# A nanobody against a HesB-like protein

Let's begin with a phenylalanine. It sits on a strand of our target, a HesB-like domain-containing protein from Nitratidesulfovibrio, and offers a binder both an aromatic ring to lean against and a backbone to hydrogen bond with.

Here is the target: MIILEHDARGILEEYFSENPQSPIRIYVSPRGSKGPHLVLGPDEPTERDHVMQVEGYTFCISQRLAQQVGAVRIRARNAGFEVVSERPLSARTSDAS

And here is the starting nanobody: QVQLVESGGGVVQPGRSLRLSCAASGFTFSSYNMGWYRQAPGKQRELVAYILSKSGTARYADSVKGRFTISRDNSKNTMYLQMNSLKPEDTAVYYCARLDPFDPEDTYWGQGTQVTVSS

Modelled complex:
């Protein structure tokens, strides 16, 4: 399940006002100051994706990643997208406190 | 190597104007949205304005609409913030930022320039 918050929808509208319409992939970026994290990017779905229509936009996420992270919420932060998942990318890191 | 260098800050009286500049290097300036953020003491960094790379469309925080104008000159790799009718609540460190809407971790910040508005 993918939830697109109102403020993030505004950023998508802004992006597509300057760029061709495209499906949006949710995927893992291996690069980040705090390790791997979920990001968005334009991309075409494959047969190994879950494809969802959310508020007129097409989202895709690999079936494996969808099973790993569960529900995904997309919200705005600093004029960009923050992608938050129900389950963390690494479930075992939840025991570090 | 991405570098952003802010300039133009200072101490001014209420009602006066300042123009901030951001000199950019180490990337294709015309390909990126750019923005100005500010941080007052004890507060979180907040968006002031940003400007789109292709159209040059500008967006503003409600608190600065009608007083501030963001612009860019892609031939000089420079972004500007014209700040008119300055108020004490505009007092902050102002940061230039290179923006990436798809990956917030790819936001690059300058070191900031101080703006102080006091009577």
């Amino acid at each position: 399940m993918i939830i697109l918050e109102h403020d993030a929808r505004g950023i998508l509208e802004e992006y597509f006002s300057e760029n061709p319409q495209s499906p949006i992939r949710i995927y893992v970026s291996p690069r980040g100051s705090k390790g791997p994290h979920l990001v968005l990017g334009p991309d075409e779905p494959t047969e190994r994706d879950h494809v969802m229509q959310v508020e007129g936009y097409t989202f895709c996420i690999s079936q494996r990643l969808a099973q790993q992270v569960g529900a995904v919420r997309i919200r705005a932060r600093n004029a960009g997208f923050e992608v938050v998942s129900e389950r963390p990318l690494s479930a075992r890191t939840s025991d570090a406190s | 190597q991405v570098q952003l260098v802010e300039s133009g800050g200072g101490v001014v009286q209420p009602g006066r104007s300042l123009r901030l500049s951001c000199a950019a290097s180490g990337f294709t300036f015309s390909s990126y949205n750019m923005g100005w953020y500010r941080q007052a003491p004890g507060k979180q960094r907040e968006l002031v304005a940003y400007i789109l790379s292709k159209s040059g469309t500008a967006r503003y925080a409600d608190s600065v609409k009608g007083r501030f104008t963001i612009s860019r000159d892609n031939s000089k790799n420079t972004m500007y913030l014209q700040m008119n009718s300055l108020k004490p609540e505009d007092t902050a460190v102002y940061y230039c930022a290179r923006l990436d809407p798809f990956d917030p971790e790819d936001t690059y910040w300058g070191q900031g320039t101080q703006v102080t508005v006091s009577s």

Whenever we call a binder better or poorer, that verdict, like the structures behind it, comes from computation and not from experiment. Residues are numbered sequentially along each chain, without an antibody numbering scheme.

Our phenylalanine is target Phe81, and the binder's CDR3 loop meets it with Pro101, Phe102 and Pro104. Nearby, CDR2 faces a target helix carrying Glu14 and Glu18. At each step, a script makes a substitution in the running best, and we compare the two designs.

## CDR3 and the target's strands

We start with Pro104Val, which is predicted to be tolerated. The binder's proline rests against target Phe81, whereas valine touches Arg77 and Gly80. One small nonpolar side chain replaces another in what looks like an even trade, and we keep the starting design.

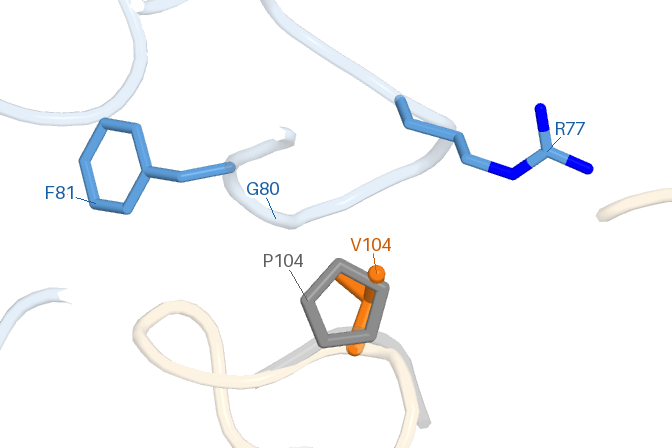
Pro104Val, with the old side chain in gray, the new one in orange, and target Arg77, Gly80 and Phe81 in blue. Here and below, any dashes link polar atoms that lie close in one sampled model; some don't hold up in repeat predictions, and the text doesn't count them.

Next door, Asp103Thr gives a far poorer predicted binder. The aspartate hydrogen bonds to target His37 and lies against Val39. With threonine, the complex cannot be modelled reliably, so we have no new contacts to inspect. Perhaps a neutral, branched side chain cannot stand in for the carboxylate beside the histidine. Asp103 stays.

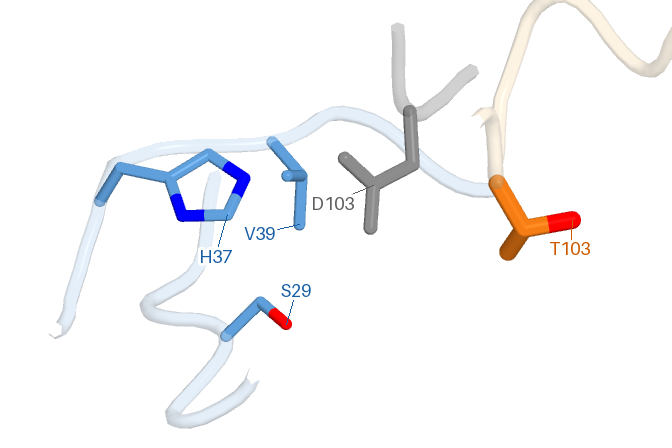
Asp103Thr beside target Ser29, His37 and Val39.

Now take Asp100Asn, also in CDR3. It is predicted to be advantageous, and it enters the running best. Neither residue makes a lasting contact with the target, so the contacts don't explain the gain. The amide keeps roughly the same shape while removing a negative charge, which might affect how the loop settles.

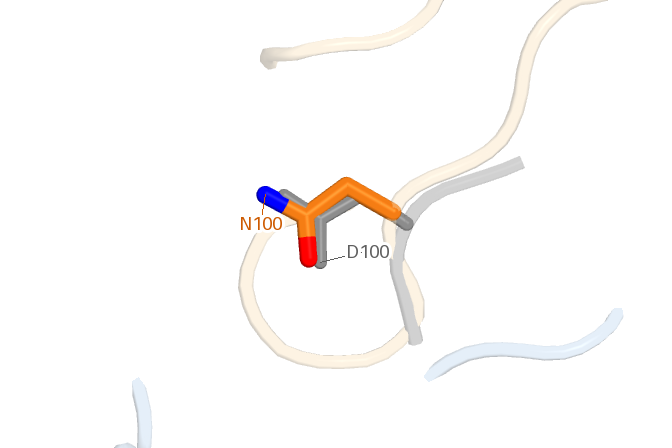
Asp100Asn, with no target residue near enough to be drawn.

On that new background, Pro104Ile leaves predicted binding about where it was. Proline here touches target Gly80 and Phe81, while isoleucine touches Arg77 and Gly80, just as valine did. This position seems to accept several aliphatic shapes, and we carry on with proline.

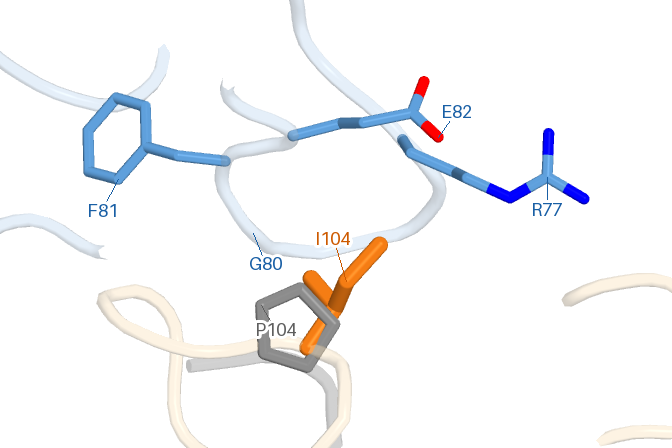
Pro104Ile with target Arg77, Gly80, Phe81 and Glu82.

## The acidic helix and the loop around Ala79

Moving to CDR2, we try Leu52Arg and get a poorer predicted binder. Leucine lies against target Glu14 and Glu18. Arginine keeps that packing, forms salt bridges with both, and hydrogen bonds to Ser17. Elsewhere, binder Asp106 gains a salt bridge with target Arg31. All of that sounds favorable, so these contacts don't account for the result. The running best keeps its leucine.

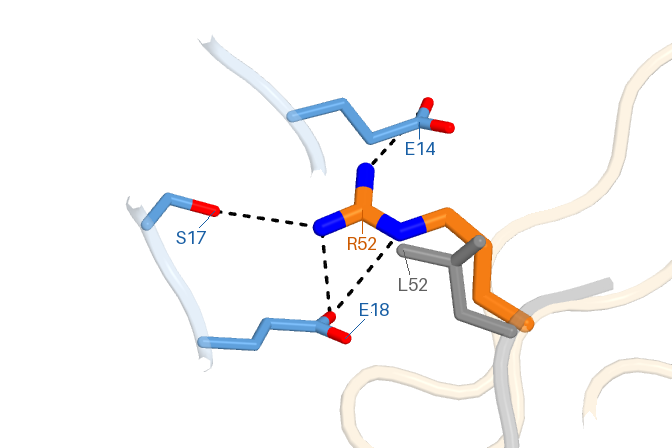
Leu52Arg near target Glu14, Ser17 and Glu18.

What about Leu99Phe, near the start of CDR3? The prediction is that it is severely damaging. Leucine only grazes target Ala79, while phenylalanine presses against Ala79 and Gly80. Those tiny residues leave the target's backbone close at hand, and a rigid ring may be hard to fit there without straining the binder's loop. We leave it behind.

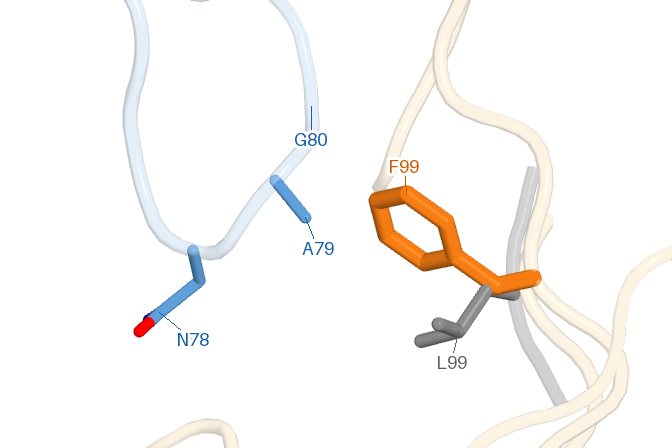
Leu99Phe alongside target Asn78, Ala79 and Gly80.

Back in CDR2, Leu52His is predicted to be damaging. Where leucine spans target Glu14 and Glu18, histidine touches only Glu18, and binder Ser55 loses its backbone hydrogen bond to that glutamate. The flat, polar ring plausibly seats the loop less well on the helix, and it isn't carried forward.

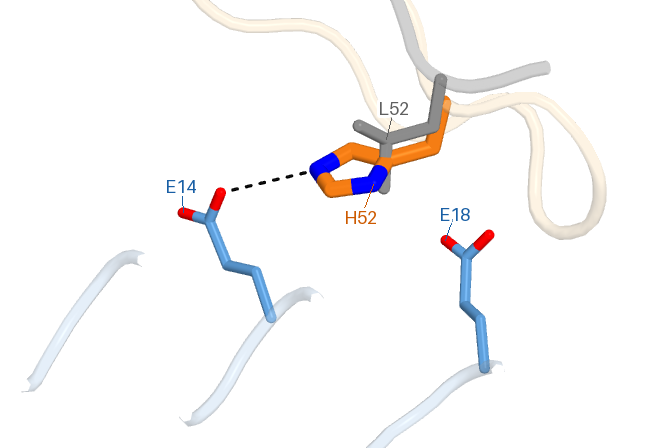
Leu52His with target Glu14 and Glu18.

Close by, Tyr50Thr makes the design a much poorer predicted binder. Tyrosine reaches both the target's helix and its loop, hydrogen bonding to Glu14 and lying against Glu14 and Ala79. Threonine retains only the Ala79 contact. Both side chains have a hydroxyl, but threonine's is presumably held too close to the backbone to reach the glutamate. We keep Tyr50.

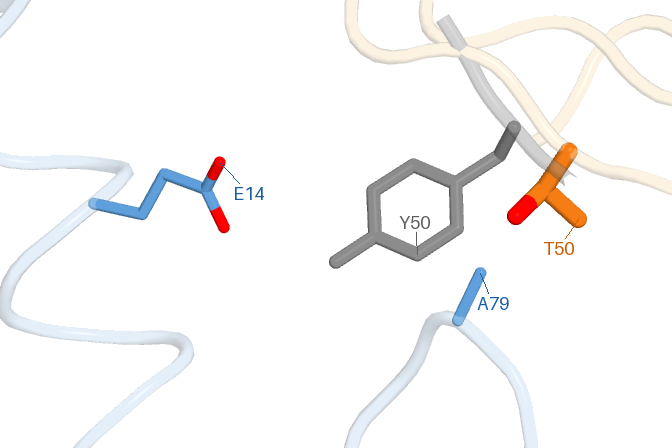
Tyr50Thr shown with target Glu14 and Ala79.

## Around Phe81 and along the helix

Our next step is Pro101Tyr in CDR3, and it is predicted to be neutral. The backbone hydrogen bond to the main chain of target Phe81 survives. The new ring adds packing against target Ile11, Tyr15 and Phe81, and binder Pro104 picks up target Arg77. So there appears to be room for a large side chain, yet filling it brings no clear benefit. The running best is unchanged.

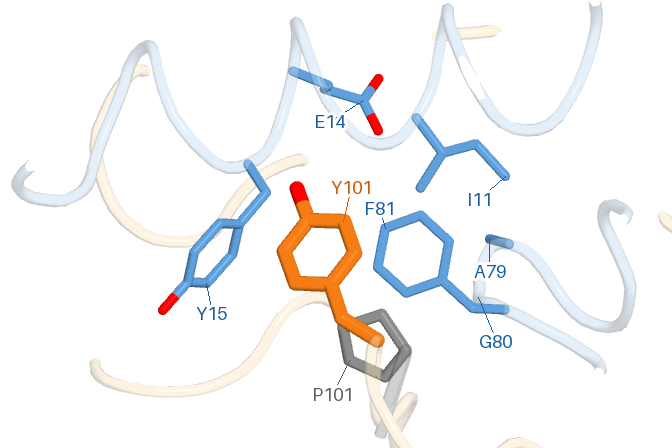
Pro101Tyr among target residues including Ile11, Tyr15 and Phe81.

In CDR2, Leu52Trp yields a far poorer predicted binder. Tryptophan extends leucine's contacts with target Glu14 and Glu18 to Ile11 and Tyr15, and makes its own hydrogen bond to Glu14. But notice that binder Tyr50 loses its hydrogen bond to that same glutamate. The bulky indole may be gaining contacts at its neighbor's expense, and we discard it.

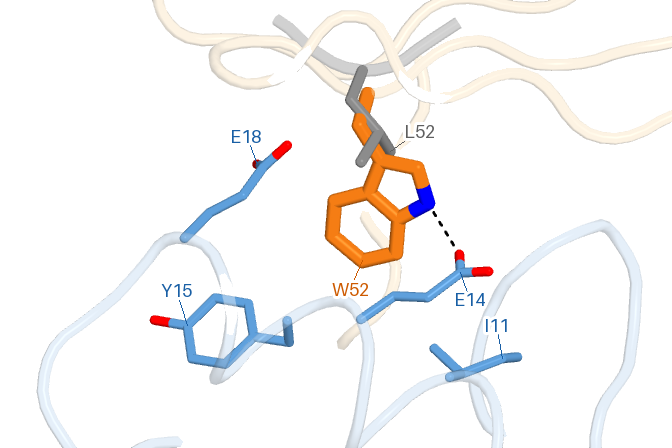
Leu52Trp against target Ile11, Glu14, Tyr15 and Glu18.

A little farther along that loop, Lys54His is predicted to be damaging. Lysine lies along target Glu18 and hydrogen bonds to Asn19, just past the helix. Histidine still touches Glu18 and makes a backbone hydrogen bond to it, but the Asn19 link is gone. Lysine's reach, and its positive charge near an acidic surface, probably suit this spot better. Lys54 remains.

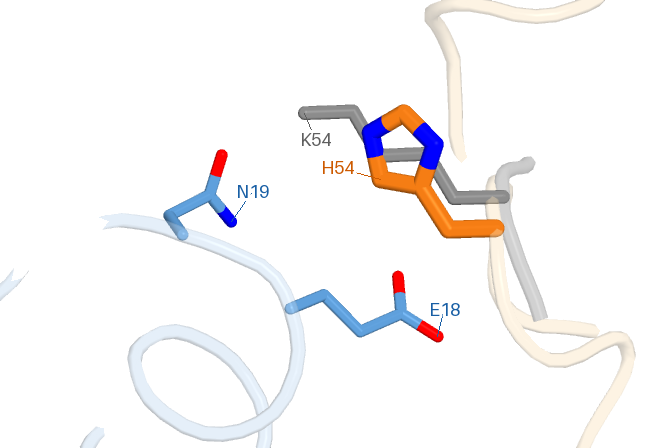
Lys54His next to target Glu18 and Asn19.

## CDR3 from its base to its tip

At the far end of CDR3 we try Tyr108Trp, a substitution predicted to be tolerated. Neither ring touches the target consistently, which fits an exchange of aromatics outside the main interface. With nothing gained, we stay with tyrosine.

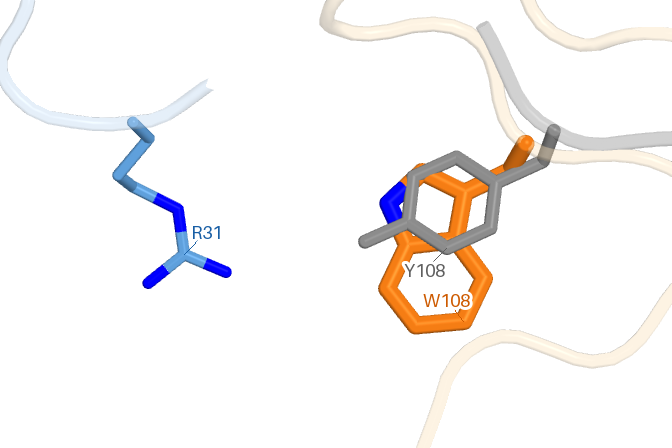
Tyr108Trp with target Arg31.

Then comes Pro101Glu. The result is a better predicted binder, so the running best now carries Asp100Asn/Pro101Glu. Glutamate preserves the main-chain hydrogen bond with target Phe81 and also packs against that residue, as its methylene groups would allow. Tyrosine touched Phe81 too without helping, and the glutamate shows no salt bridge, so the contacts don't fully explain the gain. What all three residues share is the backbone pairing.

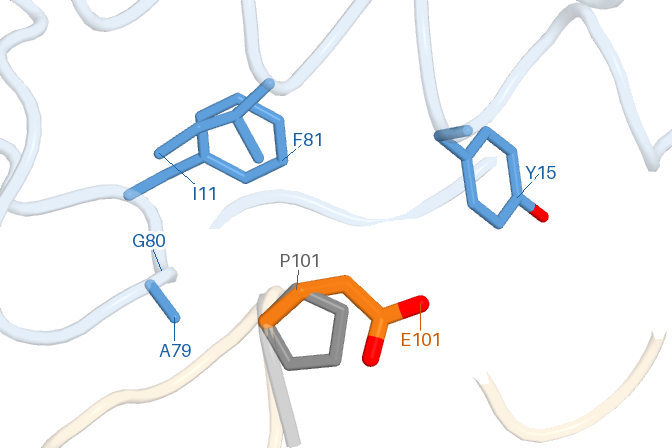
Pro101Glu with target Ile11, Tyr15, Ala79, Gly80 and Phe81.

One residue on, Phe102Tyr adds a single hydroxyl and is predicted to be highly damaging. Phenylalanine nestles among target Tyr15, Leu40, Gly41, Pro42 and Phe81, and its backbone hydrogen bonds to that of Leu40. Tyrosine gains a hydrogen bond to Tyr15 but loses both the Phe81 contact and the backbone bond.

The binder also moves on the target, and over in CDR2, Lys54 loses its packing and Ser55 its backbone hydrogen bond with target Glu18. We can infer a snug, largely nonpolar pocket that cannot take the hydroxyl without a rearrangement. Phe102 is retained.

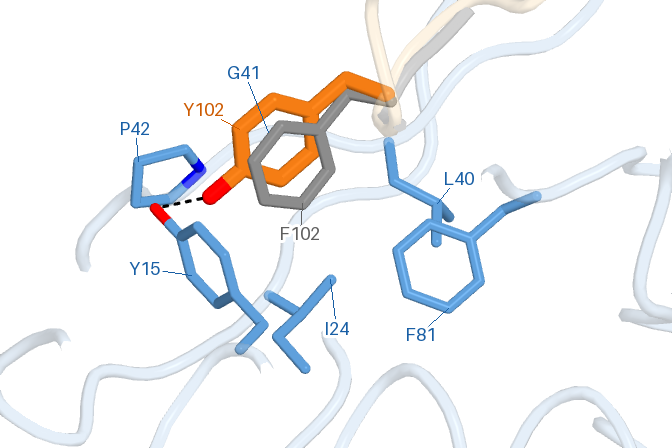
Phe102Tyr among target Tyr15, Ile24, Leu40, Gly41, Pro42 and Phe81.

With Asp103Tyr, we have a poorer predicted binder. Tyrosine still lies against target Val39, but it gives up aspartate's hydrogen bond and packing with His37 and bonds to target Tyr27 instead. The binder's own Tyr37 also gains a hydrogen bond to the backbone of target Asn78. These additions apparently don't make up for the loss. Taken with the threonine result, this suggests a preference for a short carboxylate beside His37, and we keep it.

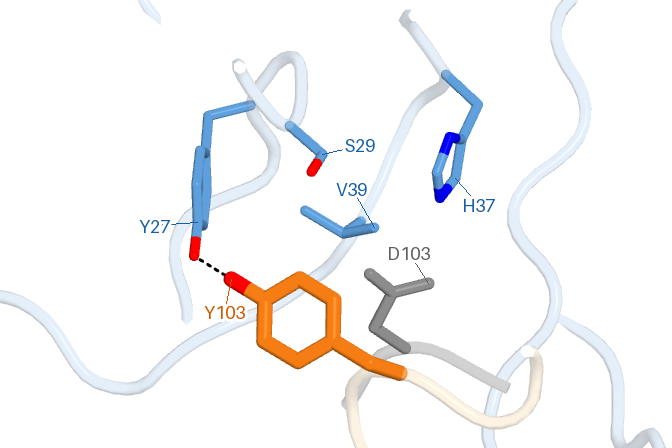
Asp103Tyr near target Tyr27, Ser29, His37 and Val39.

## CDR2 at Glu14 and Glu18

Now Leu52Arg comes up again, on the Asp100Asn/Pro101Glu background. Here it is predicted to be advantageous, and we take it forward. In this design leucine touches only target Glu18, while arginine lies against both Glu14 and Glu18 and forms salt bridges with them. Other binder residues gain contacts too: Lys54 hydrogen bonds to the backbone of target Glu18, Arg59 rests against Glu14, and the backbone of Pro104 bonds to Asn78.

A long, positive side chain is a natural partner for two glutamates a helical turn apart. But remember that the same salt bridges formed earlier, when the outcome went the other way. The only sequence difference between the two backgrounds is Pro101Glu. Perhaps it lets the loops settle so that arginine fits with less cost, though that mechanism is an inference.

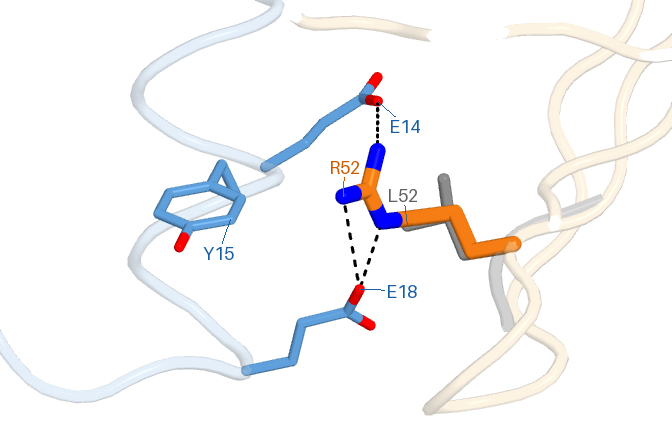
Leu52Arg with target Glu14, Tyr15 and Glu18.

## The whole interface

Our best design overall is Leu52Arg/Asp100Asn/Pro101Glu. It is a far better predicted binder than the starting nanobody, and its interface is modelled with confidence.

Here is its sequence: QVQLVESGGGVVQPGRSLRLSCAASGFTFSSYNMGWYRQAPGKQRELVAYIRSKSGTARYADSVKGRFTISRDNSKNTMYLQMNSLKPEDTAVYYCARLNEFDPEDTYWGQGTQVTVSS

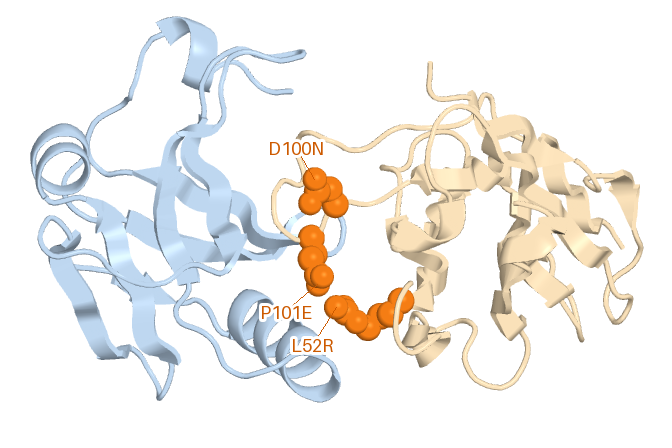
The final complex, with the target in pale blue, the binder in pale orange, and side chains that differ from the start as orange spheres.

So what does this target want? Along its strands, the predictions favor a CDR3 that pairs its backbone with target Phe81 and Leu40, places a plain phenyl ring at binder position 102, and offers Asp103 to target His37. They prefer glutamate at binder position 101 and asparagine over aspartate at 100, for reasons the contacts leave open. Position 104 accepts proline, valine or isoleucine, and 108 takes either aromatic tried.

At the acidic helix, they favor long hydrogen bond donors and positive charge: binder Tyr50, Lys54 and, with Glu101 in place, Arg52. Binder Ser55 and Arg59 also engage the glutamates, though neither was varied.

They argue against shortening Tyr50, adding a hydroxyl to Phe102, replacing Asp103 with threonine or tyrosine, and putting the rings we tried at 52, 54 or 99. Extra contacts alone are a poor guide to predicted binding here, and a substitution that fares badly on one background can deserve another look on the next.